Fitting a minibinder to a Burkholderiaceae protein tyrosine phosphatase

A histidine sits on a helix of this protein tyrosine phosphatase from Burkholderiaceae, offering a binder both a ring to lean on and nitrogens for hydrogen bonds. The site around it mixes hydrophobic and acidic side chains, and the binder is a 65-residue miniprotein. All structures and binding effects described here are inferred by computation, and none has been measured.

Target sequence: MIDRVLVVCEGNICRSPLACAMLAQALPDIGFSSAGTHALVGEGADPLVLEMARKRGVQLETHVATALTDEQVRAADLILTMTRTQREQIEQAWPYARGKVYRLNENDGVDVVDPYQRHRVAFELAFAQIEHGVAHWSDVLAGMAH

Starting binder: EYEEEDLEDVLRELYDELAEIFAQILRTARRSGGNPESADKLVARIVETFLRYFLDLADHRDRRR

A model of the two together, with the target as the first chain:
């Protein structure tokens, strides 16, 4: 039974907050949270991410970036990262987490691009990759509810 | 915006990332047990995103005139 899902990226202001919010909207019975491997602790979601999320009916205005902690990793039934490097970092730091850490787009073998401080089109690309991965995990997790 | 230069500048910024993303999608889809349907959906989503982005750029430029 998957009750708690932790979504991880580097800064916890662009990729993981967006993916987390989209998953929570799709699967309200599962506890989603997000954190960063090198979080911009205390900052809200990136302004461009907020703009793009609003256009798609995803609310992120209350997000506050937090650092990834031992407690979060232990508590999570599933951990979704944006990149292979982030997955490997978690598995190395917490070897017991092997088997519950996957990239958001692990099924397609791709990392979600880091759009931070880049052109708007990088944000659009990251958003497309995240939407795809969210759709996949929403289906997987909903199928487990039986 | 300027037609050829702005488009080229946008594509150049993401060129290496796009090339690597598509290479990874192809490699994964070709593996034993790969999922070509998932690969097709992701590619389609990326293409649709870029088409909407560039159509918005063209429309914005037309309104300036």
């Amino acid at each position: 039974m998957i009750d708690r899902v932790l979504v991880v990226c580097e800064g916890n202001i662009c990729r993981s907050p967006l993916a987390c919010a989209m998953l929570a909207q799709a699967l309200p019975d599962i506890g989603f949270s997000s954190a960063g491997t090198h979080a911009l602790v205390g900052e809200g979601a990136d302004p461009l991410v907020l703009e793009m999320a609003r256009k798609r009916g995803v609310q992120l205005e209350t997000h506050v970036a937090t650092a990834l902690t031992d407690e979060q990793v232990r508590a999570a039934d599933l951990i979704l990262t944006m990149t292979r490097t982030q997955r490997e970092q978690i598995e190395q730091a917490w070897p017991y987490a092997r088997g519950k850490v996957y990239r958001l787009n692990e099924n397609d073998g791709v990392d979600v691009v880091d759009p931070y401080q880049r052109h708007r089109v990088a944000f659009e690309l990251a958003f497309a990759q995240i939407e795809h991965g969210v759709a996949h995990w929403s289906d997987v997790l909903a199928g487990m509810a039986h | 915006e300027y037609e050829e230069e702005d488009l080229e500048d946008v594509l150049r910024e993401l060129y290496d990332e796009l090339a690597e993303i598509f290479a990874q999608i192809l490699r994964t889809a070709r593996r034993s047990g790969g999922n070509p349907e998932s690969a097709d959906k992701l590619v389609a989503r990326i293409v649709e995103t870029f088409l909407r982005y560039f159509l918005d750029l063209a429309d914005h430029r037309d309104r300036r005139r």

The histidine is H132. In the starting model, the binder's second helix meets it with S38 and L42, then follows the target helix past E131, L125, E124 and V121. The binder's first helix also touches V121 and L125, and reaches loop residues from D108 to H119. Each variant is built on, and compared with, the best design so far, called the incumbent.

The first variant, E17I/Y53F, comes out ahead in the prediction. Binder E17 lay against target V113 and formed a salt bridge with R118. Isoleucine gives up that charge pair but touches V113, R118, A122 and L125, which suggests that this largely nonpolar hollow suits a hydrophobic side chain. F53 rests on target V121 as the tyrosine did, and binder Q24 gains a hydrogen bond to the backbone of D111. The credit cannot be divided between the mutations, and both pass into the new incumbent.

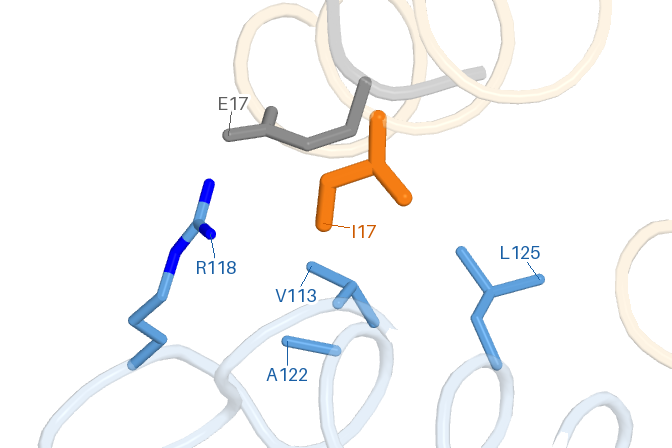
E17I among target V113, R118, A122 and L125, with the old side chain in gray, the new one in orange and target residues in blue. Only one of the repeated predictions is pictured each time, with dashes for its possible hydrogen bonds; the text goes by what most predictions agree on, which may be fewer bonds.

Q24R/T49H is predicted to be strongly deleterious. In the incumbent, Q24 lies on target V110 while bonding to the D111 backbone, and T49 fits against E124 and L125. Both replacements are bulkier and might crowd the interface, but the model cannot place this variant reliably, so the cause stays uncertain.

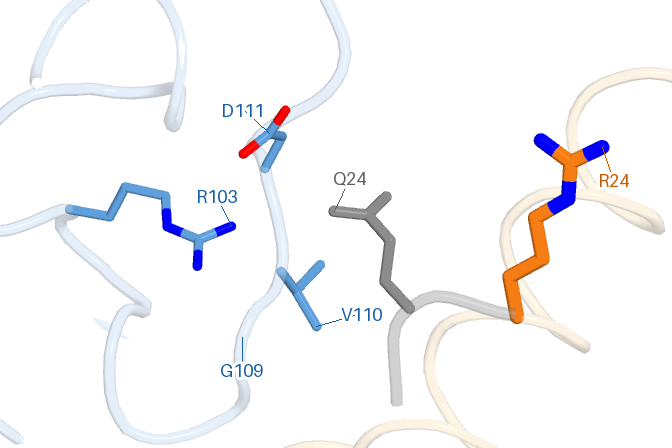
Q24R laid onto the earlier design's pose, near target R103, G109, V110 and D111.

R45L, on its own, comes out far behind in the prediction. The binder's arginine touched target E131 and H132 and made a salt bridge with E131. Leucine keeps only the H132 contact. Losing the charge pair, and leaving a hydrocarbon beside a carboxylate, is the likely cost.

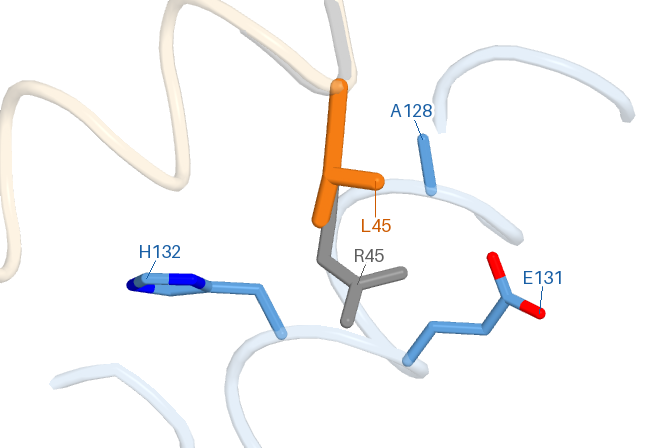
R45L beside target A128, E131 and H132.

T28K/R45V is expected to hurt badly. Binder T28 nestled against target D108 and G109, hydrogen-bonding to the D108 backbone, a short-range job for which lysine seems ill suited. Valine at 45 cannot pair with E131. No dependable binding geometry emerges, and either mutation could be responsible.

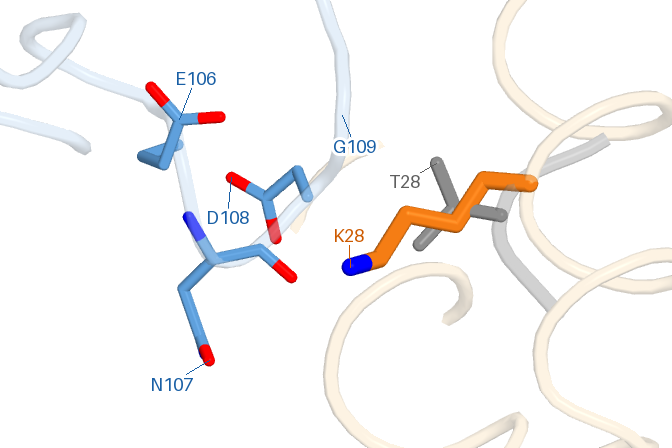
T28K next to target E106, N107, D108 and G109.

With I21D, the binder falls far behind in the prediction. I21 has a single steady partner, target Q129, yet the aspartate variant finds no convincing position on the target. A plausible reading is that this spot is sheltered from water, making a charge expensive to put there.

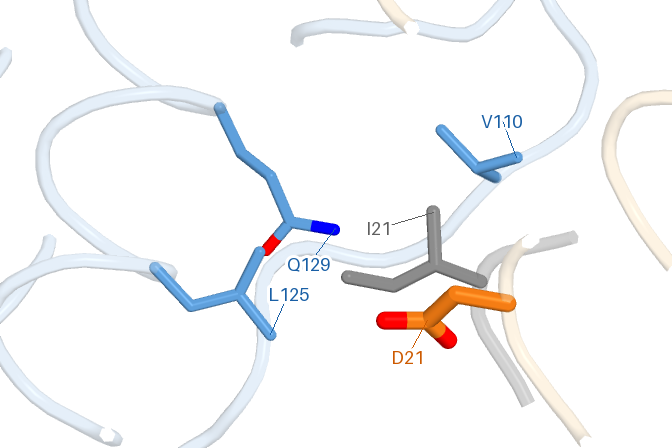
I21D with target V110, L125 and Q129.

The pair E5R/T28A is predicted to be deleterious. Binder position 5 has no lasting target contact as either glutamate or arginine. At 28, alanine lacks the hydroxyl, loses the hydrogen bond to target D108 and only grazes D108 and G109. That is the more visible explanation, though the charge reversal at 5 may contribute.

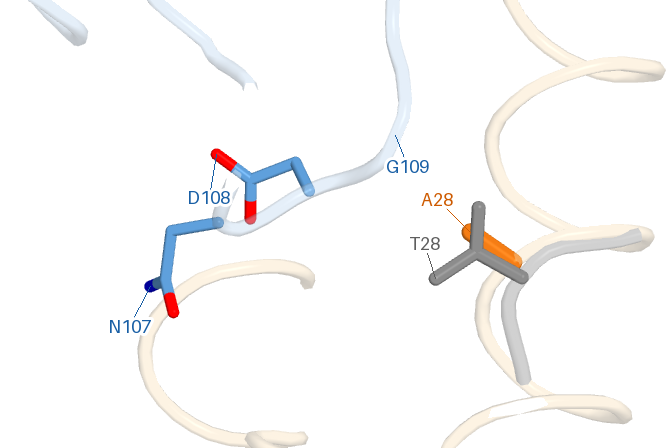
T28A facing target N107, D108 and G109.

For R45Q/F53L, the predicted effect is neutral. Glutamine drops the salt bridge to target E131 but hydrogen-bonds to H132. Leucine at 53 keeps the V121 contact and adds E124, while binder R52 forms a salt bridge with E124. Gains and losses may be cancelling, and the incumbent stays.

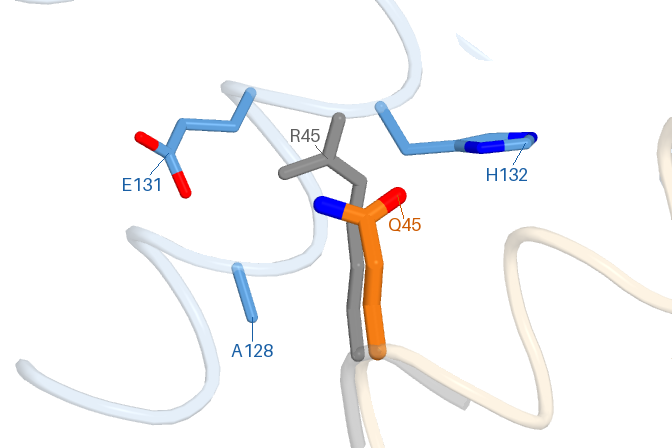
R45Q alongside target A128, E131 and H132.

E5I/E13L is expected to hurt a great deal. Binder E5 has no steady partner in the incumbent, but E13 touches target R118 and H119 and forms a salt bridge with R118. Leucine cannot replace that pairing, which may matter more now that E17 is gone. The variant's placement is unreliable, so this remains a conjecture.

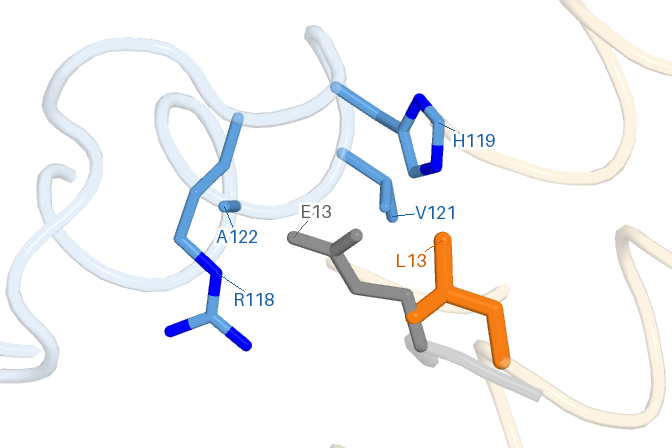
E13L overlaid on the earlier design's pose, with target R118, H119, V121 and A122.

F53L by itself is predicted to be beneficial. Where phenylalanine touched only target V121, leucine touches V121 and E124, and the salt bridge from binder R52 to E124 appears again. The smaller side chain may let the helices settle together more comfortably. The result also implies that R45Q was cancelling this gain earlier, so glutamine looks like only a partial substitute for arginine. F53L joins the incumbent.

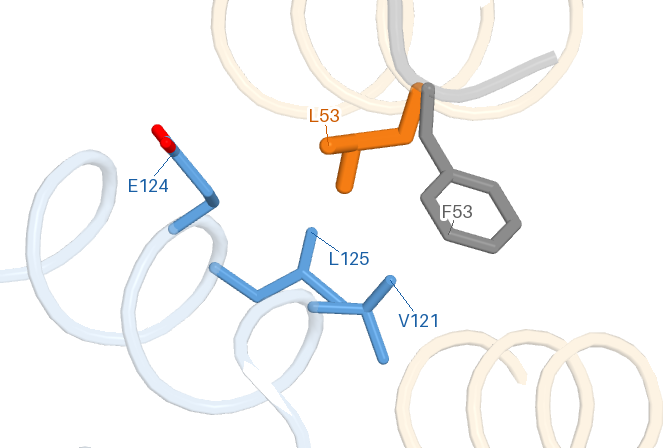
F53L against target V121, E124 and L125.

The single mutation I21H lands far behind in the prediction. It puts a polar ring where isoleucine leaned on target Q129, and the modelled complex becomes too uncertain to read. Together with I21D, this suggests that the position prefers a nonpolar side chain.

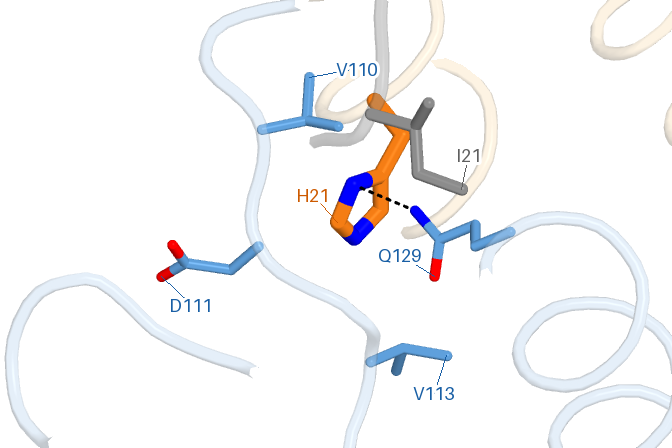
I21H surrounded by target V110, D111, V113 and Q129.

L14W/R45Y is predicted to be severely deleterious. Binder L14 sat on target V121 and L125, while R45 spanned A128, E131 and H132. Tryptophan may be too large for the first spot, and tyrosine has no positive charge to offer E131. Without a trustworthy model of the complex, the two effects cannot be separated.

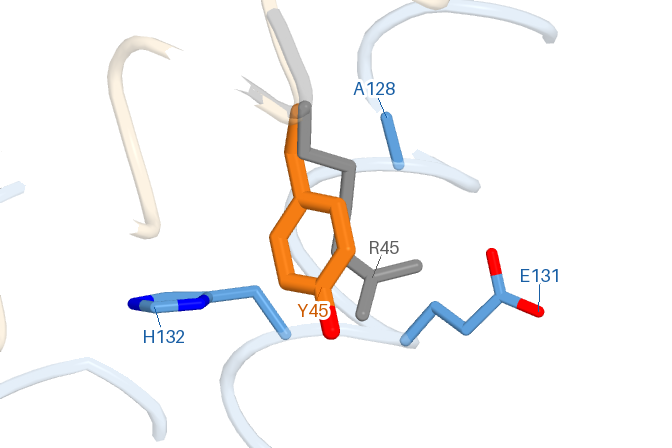
R45Y near target A128, E131 and H132.

L14M/I25V comes out level in the prediction. Methionine keeps the contact with target V121 but loses L125, and binder I46 also slips off L125. Position 25 only brushes D108 and V110 with either side chain. These conservative hydrophobic swaps seem to be tolerated together, but neither is kept from this variant.

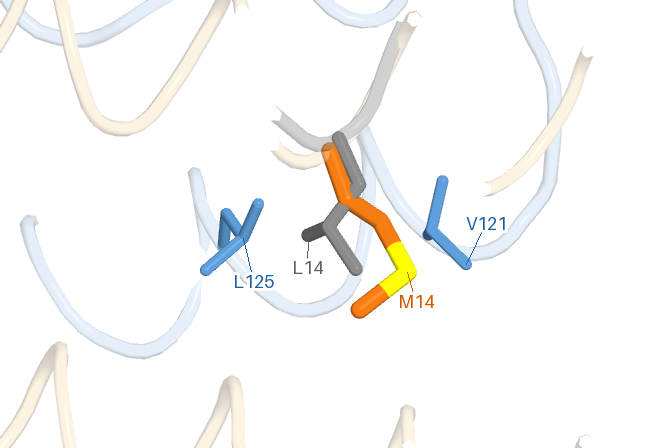
L14M beside target V121 and L125.

L14M/I46L is expected to help. M14 again touches target V121 without L125. Binder I46 rested on L125, whereas leucine makes only glancing contact with L125, A128 and Q129. Elsewhere, binder I25 gains contact with V110 and L42 loses it. These contacts do not explain the improvement. The comparison with L14M/I25V hints at a role for I46L, but neither mutation is tested alone, and both enter the incumbent.

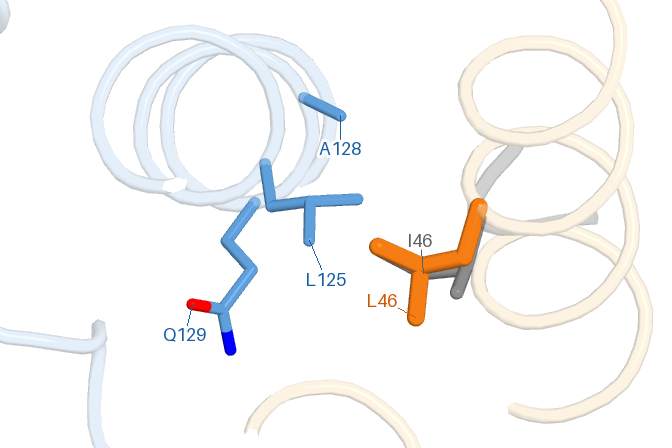
I46L near target L125, A128 and Q129.

G33R is predicted to be neutral. Position 33 lies in a binder loop, and neither glycine nor arginine makes steady contact with the target. The added charge apparently has nothing to work on, and the glycine stays.

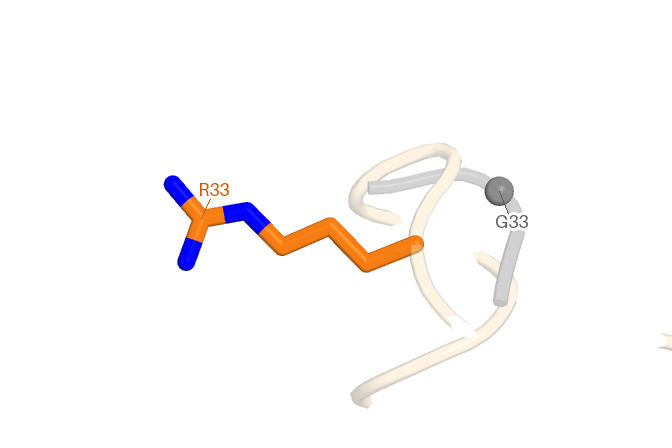
G33R, with no target residue close enough to be drawn.

In the prediction, E3L finishes about even with the incumbent. This residue, in the binder's N-terminal tail, has no regular target partner before or after, so its change in polarity probably matters little to the interface. It is not carried forward.

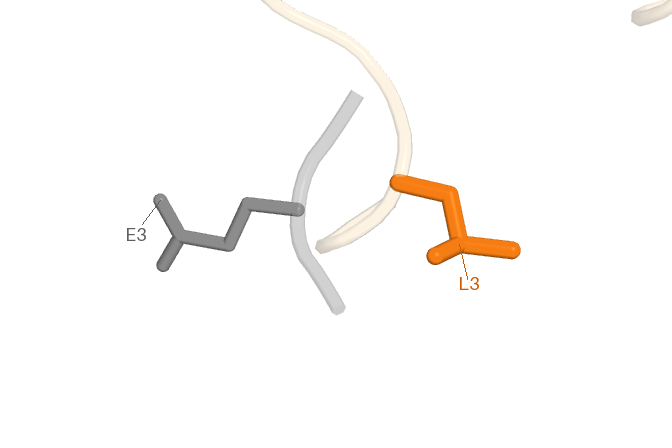
E3L, too far from the target for any target residue to be drawn.

I21H/A29S comes out behind in the prediction. This time the histidine can be placed: it touches target V110 and hydrogen-bonds to Q129, the residue that isoleucine leaned on. However, binder L18 loses L125, and T28 shifts its hydrogen bond from the D108 backbone to that of G109. Position 29 has no steady contact as alanine or serine. The ring seems to win its hydrogen bond at the expense of the fit nearby, although a contribution from A29S cannot be excluded.

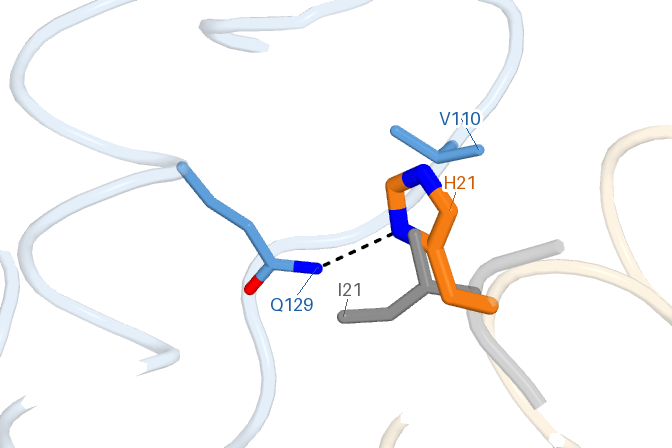
I21H with target V110 and Q129.

L18V/L53F is expected to hurt. Valine still touches target L125, and phenylalanine still touches V121 and E124, so the contacts alone do not show why. The shorter valine may fill its space less well, and L53F undoes a mutation that was predicted to help by itself. The incumbent is retained.

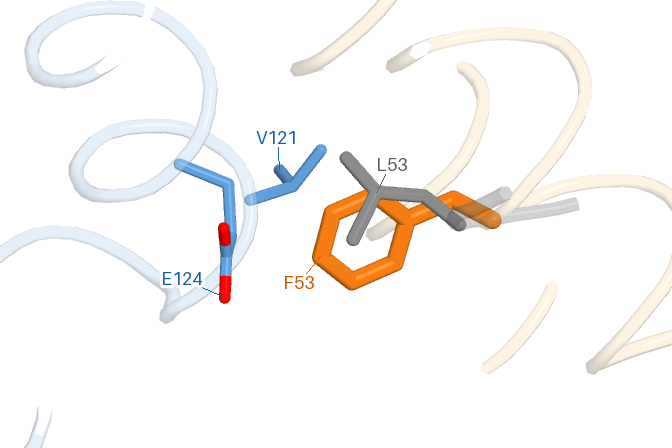
L53F against target V121 and E124.

The best design overall is therefore the incumbent established by L14M/I46L. Relative to the start it carries L14M/E17I/I46L/Y53L, and it comes out far ahead in the prediction, with a confidently modelled interface.

Final binder: EYEEEDLEDVLREMYDILAEIFAQILRTARRSGGNPESADKLVARLVETFLRLFLDLADHRDRRR

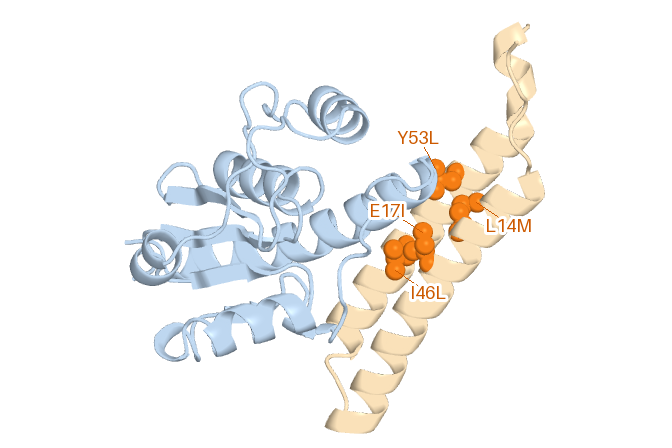
The whole final complex, with the target in pale blue, the binder in pale orange and the side chains that differ from the start as orange spheres.

For this target, the predictions favor a center of medium-sized hydrophobic side chains. Binder M14, I17, L18 and L53 cover target V113, V121, A122 and L125 between them. Leucine is preferred to phenylalanine at 53, and isoleucine to aspartate or histidine at 21, opposite Q129. The support for I17, M14 and L46 comes only from paired mutations.

Around that center, the predictions favor matched polar partners. Arginine at binder position 45 pairs with target E131, and no variant replacing it comes out ahead. The best model also pairs binder E13 with R118 and R52 with E124. Q24 and T28 hydrogen-bond to the target backbone at D111 and D108, while S38, never varied, bonds to N107, D108 and H132.

The clearest things to avoid, by these predictions, are a charge or polar ring at binder position 21 and a hydrophobic replacement at 45. Paired mutations add weaker warnings against bulky residues at 14, 24 and 49, and against giving up E13 or T28. The substitutions tried at 3 and 33, away from the target, are expected to make little difference.